Substitutions in a minibinder against 6,7-dimethyl-8-ribityllumazine synthase

Target sequence: MRFAIVRSRFNAPITQALLDGARRGFADAKIESDLVDDYEVPGAFELPVAALWLAQTKKYNAIVCLGCVVRGQTPHFEYVAREAARGIADVALRTGTPVMFGVLTTDTLEQAQARADAAGASASSHAEAQTRSNKGYEAAQSAVDMALLRRKFDI

Starting minibinder (66 residues): NLPLLMVLYMAHIKKFYDFDSDDDFIEFIYELAKDIYKARGIKLTDEELRKLAQEIFDSAKEIDGF

The two are predicted to dock like this:
């Protein structure tokens, strides 16, 4: 199975932590790293159209969209966050390709950091549990689950 | 089976997007269903769309243990 990750550049340190988590999530699901392609867009508002273009290639069993939208940093925060969620859901349901929503929408930067494990998890077994709470990790696990489920529906 | 796919996808989104209330989430589902069913040429009344959105919400909540 092949997957795409589309990452927003806005809030790059956080979206990089989401990307690192997503790649670990795919690796834990036994997806070879060269079967996961990375793409980048300027911001969360561009995630739906990029996901649509990737779904239209028919190369991918699922797509993971990663972004970070923080109140006060993003003009029209609620509009941007809502349109990203709606647009990504619309792409998934219209194309039949699973498109996972992995966009943090928070009131503060600290909240976003906590959900992306960007504050520096340890390398212990406990750190592995913290990595599994990374929202990028969770989105990749969901992408694999939805790709497998789609195969059962013969779509 | 579009309703099943919507249930699974709404269960996913709920884990990531913070809706203001259950009613806000139901409204999101309603608007999405309206657009998707229209695009597929399936005509539903507003009452039918509202009932569908409620059913999808109820089912998605059970899957993830909201």
């Amino acid at each position: 199975m092949r997957f795409a990750i589309v990452r927003s550049r806005f809030n790059a340190p956080i979206t990089q932590a989401l990307l690192d988590g997503a790649r670990r999530g795919f690796a834990d699901a036994k997806i070879e790293s060269d079967l996961v392609d990375d793409y980048e867009v300027p911001g969360a508002f561009e995630l739906p159209v990029a996901a649509l273009w990737l779904a239209q290639t028919k190369k991918y069993n699922a797509i993971v969209c990663l972004g970070c939208v923080v109140r006060g940093q993003t003009p029209h925060f609620e509009y941007v966050a809502r349109e990203a969620a709606r647009g990504i859901a619309d792409v998934a349901l219209r194309t039949g390709t699973p498109v996972m929503f992995g966009v943090l929408t928070t009131d503060t930067l600290e909240q976003a950091q906590a959900r992306a494990d960007a504050a520096g998890a340890s390398a212990s077994s406990h750190a592995e549990a913290q990595t599994r709470s990374n929202k990028g990790y969770e989105a990749a696990q969901s992408a694999v689950d939805m790709a497998l489920l789609r195969r059962k529906f013969d779509i | 089976n579009l309703p099943l796919l919507m249930v699974l996808y709404m269960a996913h989104i709920k884990k990531f997007y913070d809706f203001d209330s259950d009613d806000d989430f139901i409204e999101f589902i309603y608007e999405l269903a309206k657009d998707i069913y229209k695009a597929r040429g399936i005509k539903l009344t507003d009452e039918e769309l509202r009932k569908l959105a409620q059913e999808i919400f109820d089912s998605a909540k059970e899957i993830d243990g909201f």

The site on the synthase comprised a helical face from A81 to R94, the strand V99 to F101, and a second helical stretch from K135 to F153. The binder met it with helix 1, helix 2 and the intervening loop. Throughout, residues numbered above 66 belong to the target and the rest to the binder.

All structures and binding outcomes here were computed, and none was measured. Each step was compared with its parent, the best design up to that point.

Step 1. The F28->R variant was predicted to bind far more weakly than the parent. F28, on helix 2, had rested against A85 and between R82 and R86, whereas the variant could not be placed reliably. A positive charge between these target arginines was probably repelled.

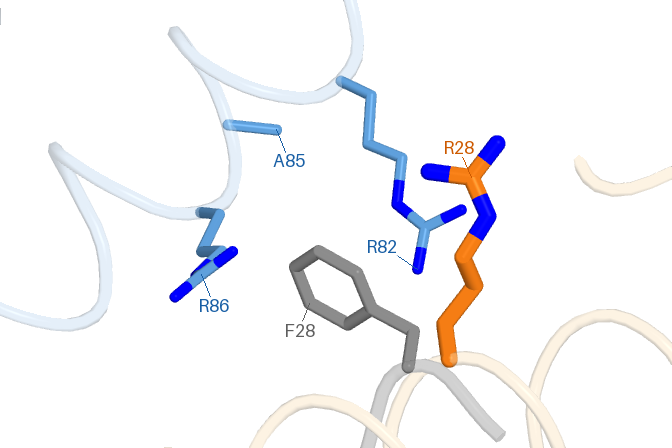
F28->R beside target R82, A85 and R86, with the old side chain gray, the new one orange and target residues blue. The close-ups each come from a single predicted structure, whose polar contacts are dashed; the discussion ignores those that don't recur across predictions.

Step 2. L32->N weakened predicted binding. On helix 2, leucine had lain against A89, D90 and L93, while asparagine only grazed R86, A89 and D90. This parent apparently relied on the nonpolar contact.

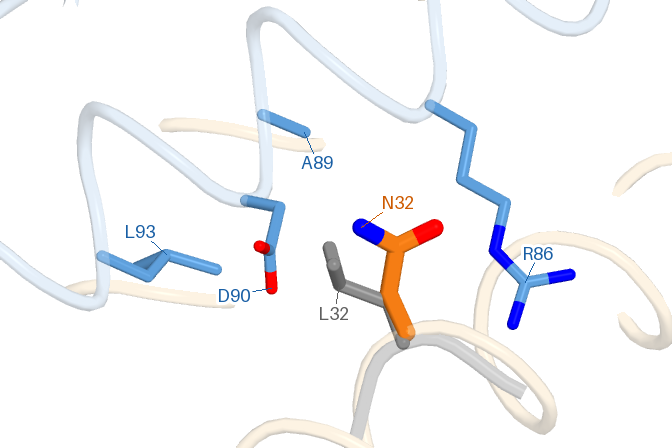
L32->N with target R86, A89, D90 and L93.

Step 3. Given M6->Q + F19->E, the binder was expected to bind far worse. M6, on helix 1, had touched L93, and loop residue F19 had brushed R82. The variant had no dependable pose. Both substitutions replaced hydrophobic side chains with polar ones, and their effects could not be separated.

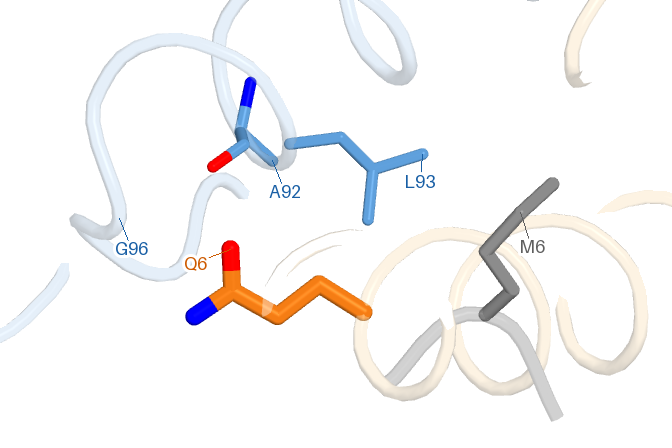
M6->Q, overlaid on the parent's pose, with target A92, L93 and G96.

Step 4. The L32->N + R40->M variant showed far weaker predicted binding. N32 again made only glancing contact, and methionine lost the hydrogen bond from R40, on helix 2, to the L93 backbone. Helix 1 also lost packing against M100, F101 and M146. The decline exceeded that in step 2, suggesting that R40 helped seat this variant.

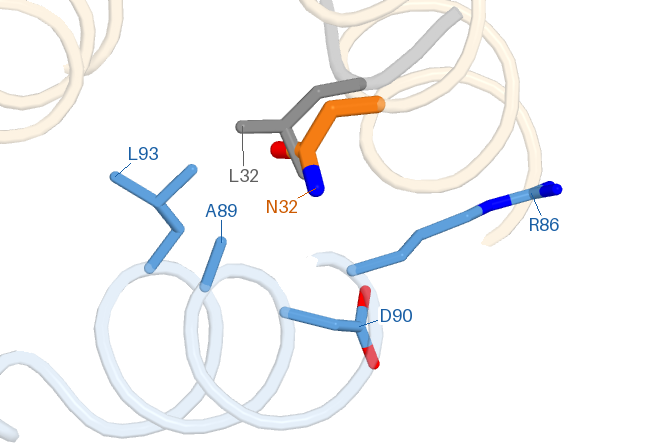
L32->N, in the double variant, with target R86, A89, D90 and L93.

Step 5. M6->P greatly weakened modelled binding. Proline still touched L93, although I36 lost contact with D90. Proline lacks a backbone amide hydrogen and may have distorted helix 1.

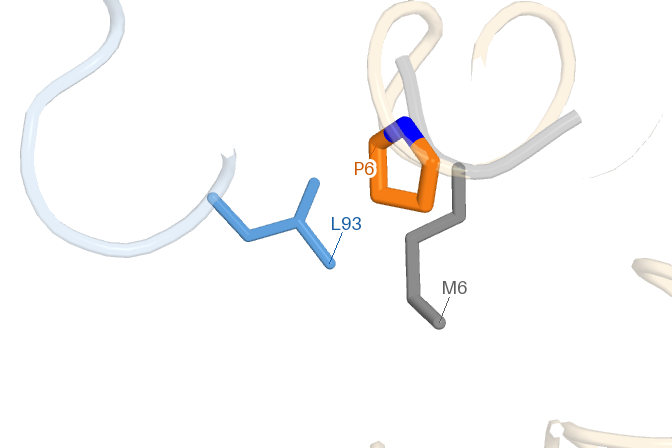
M6->P with target L93.

Step 6. With Y17->F, the binder was expected to bind worse. This loop position kept A81, R82, A85 and F101 and added T105, and D24 gained a backbone hydrogen bond to R82. However, L8 lost M146 and Y9 lost M100. The contacts did not explain why removing the hydroxyl mattered.

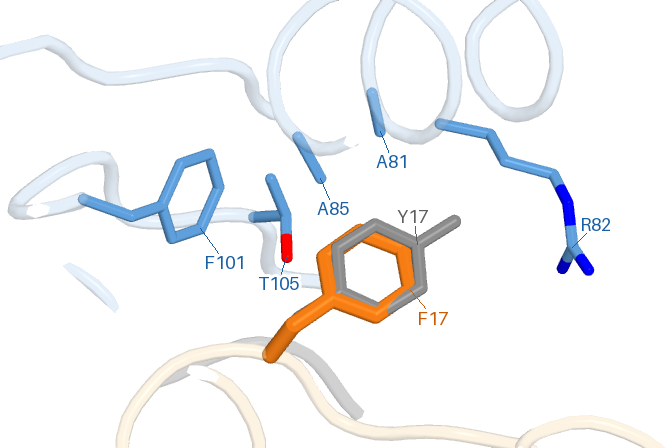
Y17->F with target A81, R82, A85, F101 and T105.

Step 7. The H12->N variant was predicted to bind more strongly and became the parent. Like histidine, asparagine at this helix 1 position contacted M100 and F101 and hydrogen-bonded to the F101 backbone. I13 gained A85 and F16 gained V103 and L104, although the Y9 hydrogen bond to V99 and the E31 salt bridge to R86 disappeared. The smaller polar side chain may have let the helix settle closer.

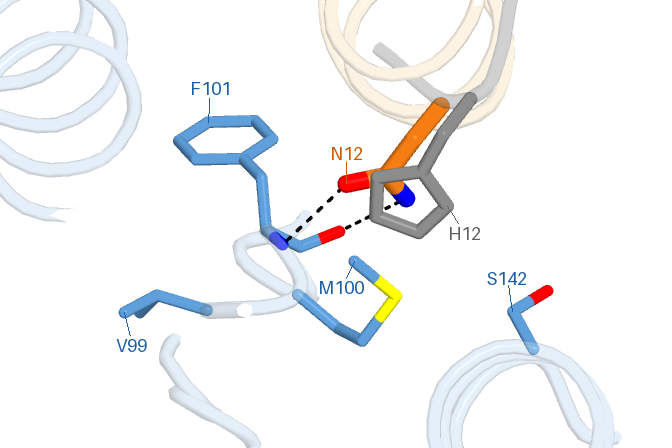
H12->N with target V99, M100, F101 and S142.

Step 8. L32->N weakened the predicted binding of the new parent. Asparagine hydrogen-bonded to D90 but gave up leucine's packing against R86, A89, D90 and L93, apparently a poor exchange in this background.

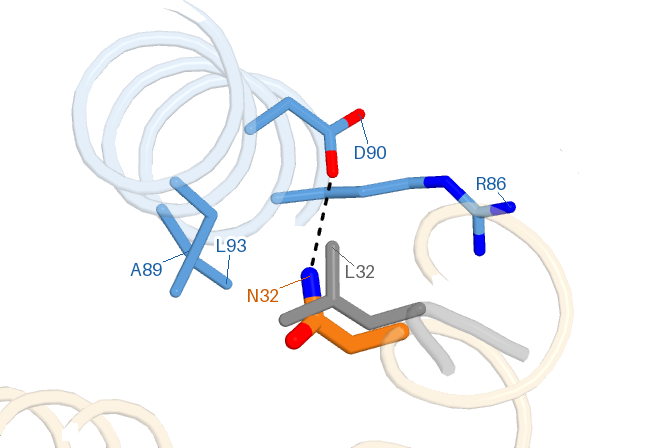
L32->N, in the N12 background, with target R86, A89, D90 and L93.

Step 9. Given N12->A + G65->Q, the binder was expected to bind far worse. Alanine lost the packing on M100 and F101 and the backbone hydrogen bond, and the contacts gained by I13 and F16 in step 7 vanished. Loop position 65 stayed clear of the target. N12->A was therefore the likelier cause, though it was not tested alone.

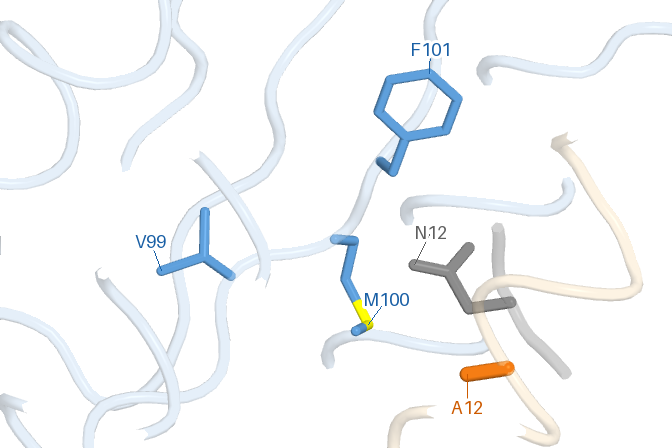
N12->A with target V99, M100 and F101.

Step 10. The Y9->V variant showed stronger predicted binding and was carried forward. On helix 1, tyrosine had spanned A92, L93, P98 and M146, whereas valine sat against A89, A92 and L93. L5 gained L93, F16 gained E138, and N12 reached M146 as L8 left it. N12 also lost its packing and hydrogen bond with F101. A compact hydrophobic side chain presumably fitted the alanine-rich target helix better.

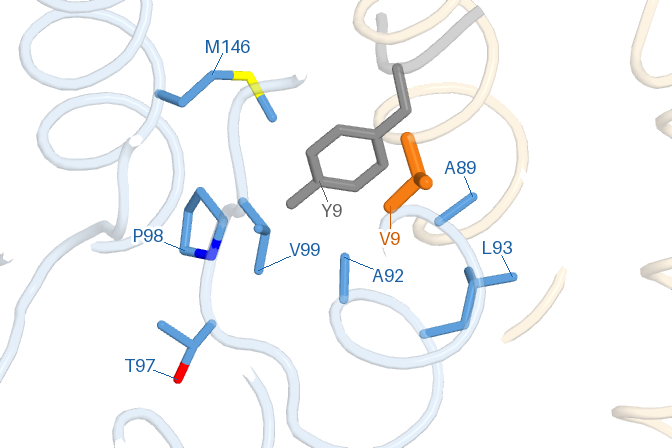
Y9->V with target A89, A92, L93, P98 and M146.

Step 11. I13->R + E31->Q greatly weakened modelled binding. I13, on helix 1, had lain against A85 and F101, and E31, on helix 2, had paired with R86 in this parent. No reliable pose emerged. Placing a charge on that nonpolar patch was a plausible cause, but neither substitution was isolated.

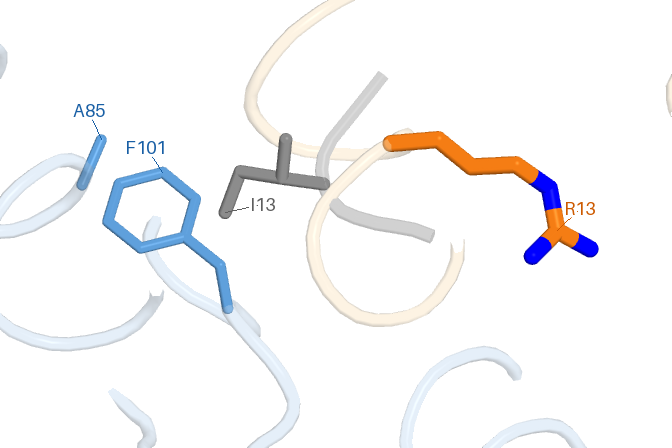
I13->R, overlaid on the parent's pose, with target A85 and F101.

Step 12. With L32->N, the binder was this time expected to bind about as well as the parent, which was retained. Leucine's packing on A89, D90 and L93 gave way to light contact, I13 moved from A85 and F101 to A89, and N12 lost M146. The V9 background may have depended less on L32.

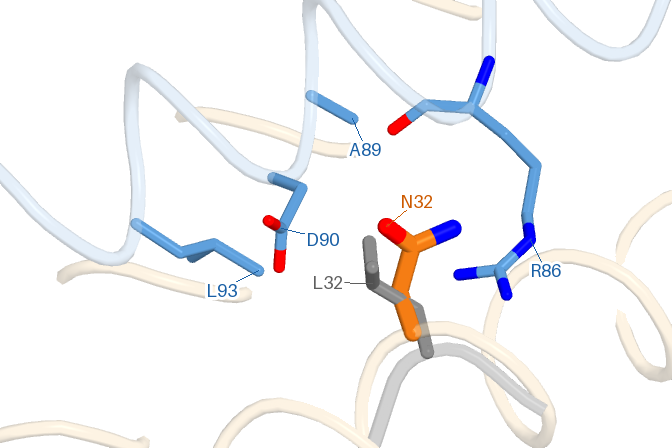
L32->N, in the V9 background, with target R86, A89, D90 and L93.

Step 13. The I13->M + E31->Y variant was predicted to bind more strongly and became the parent. Methionine kept A85 and F101 and added A89, while N12 gained a hydrogen bond to S142. Tyrosine gave up the R86 salt bridge and made no lasting target contact. The longer, flexible M13 may have filled the nonpolar patch better, although the gain could be assigned only to the pair.

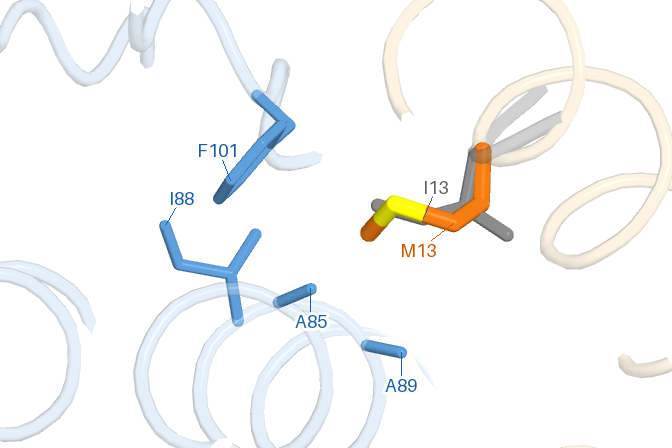
I13->M with target A85, I88, A89 and F101.

Step 14. M6->V weakened predicted binding. Valine still touched L93, but N12 lost its bond to S142. Like proline, though less severely, the β-branched valine suits helices less well than methionine and may have unsettled helix 1.

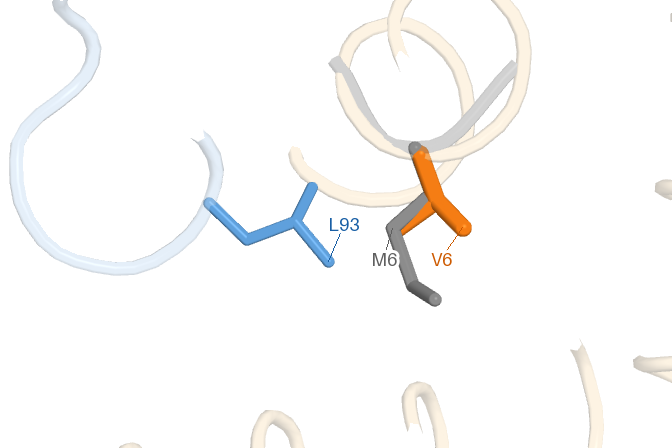
M6->V with target L93.

Step 15. Given Y17->M, the binder was expected to bind worse. Methionine kept R82, A85 and F101 but missed A81. F19 gained R82, while N12 lost its bond to S142. Methionine probably covered this surface less fully than tyrosine.

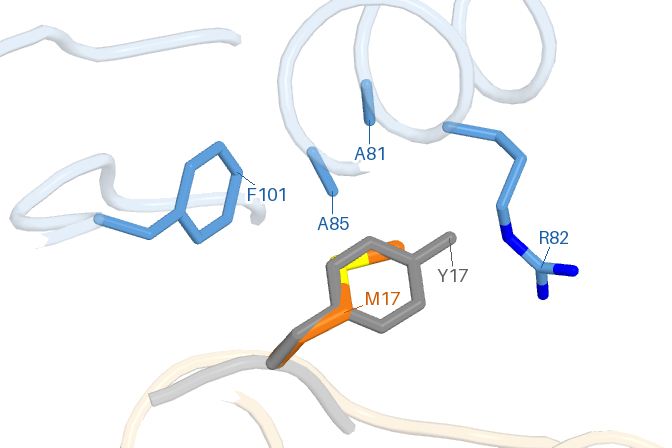
Y17->M with target A81, R82, A85 and F101.

Step 16. The L32->A variant showed predicted binding on par with the parent and was not adopted. Leucine had contacted R86, A89, D90 and L93, whereas alanine merely brushed R86 and L93. As in step 12, this packing seemed dispensable.

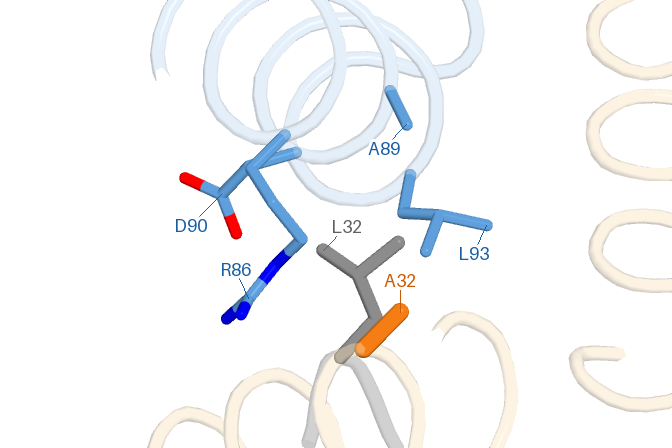
L32->A with target R86, A89, D90 and L93.

Step 17. Y17->I weakened modelled binding. Isoleucine kept A85 and F101 but lost A81 and R82. Again F19 gained R82 and N12 lost its bond to S142. Since phenylalanine had also fared worse, tyrosine's ring and hydroxyl may both have mattered.

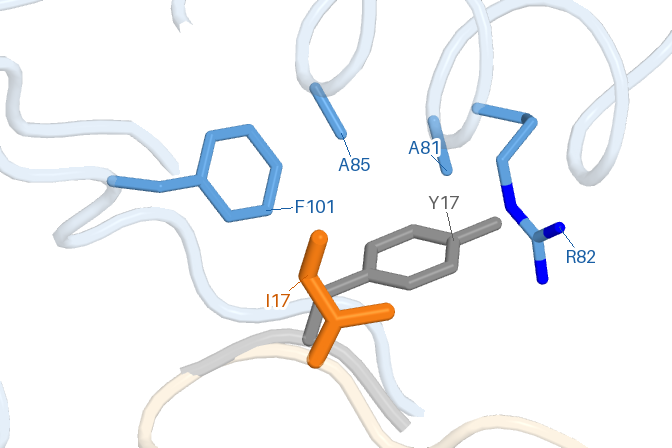
Y17->I with target A81, R82, A85 and F101.

The best design came from step 13 and carried Y9->V + H12->N + I13->M + E31->Y. Its interface was modelled with confidence, and it was predicted to bind far better than the starting design.

Final sequence: NLPLLMVLVMANMKKFYDFDSDDDFIEFIYYLAKDIYKARGIKLTDEELRKLAQEIFDSAKEIDGF

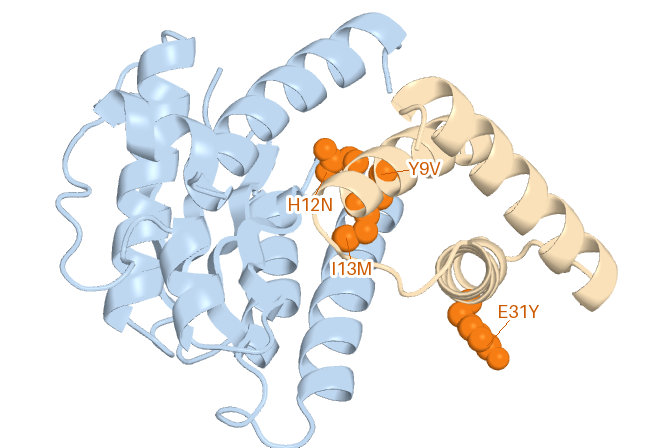
The final complex, with the target pale blue, the binder pale orange and side chains that differ from the start as orange spheres.

Against this target, the predictions favored a largely hydrophobic helix 1. It carried helix-compatible M6 on L93, compact V9 against A89, A92 and L93, and a nonpolar residue at position 13, methionine in the best design, over A85, A89 and F101. Position 12 favored a small polar side chain, with asparagine lying against M100 and M146 and hydrogen-bonding to S142. L4, L5, L8 and F16 added packing but were never varied.

In the loop and helix 2, the predictions favored tyrosine at position 17 and phenylalanine rather than arginine at 28, both lying against R82 and A85. R40 appeared worth keeping, although it made no contact in the final model. The E31 salt bridge was dispensable, and L32 mattered in earlier parents but tolerated asparagine or alanine later. The predictions argued against proline or valine at 6, phenylalanine or aliphatic residues at 17, and positive charge between R82 and R86. More tentatively, because they were tested only in pairs, they also disfavored glutamine at 6, alanine at 12 and arginine at 13.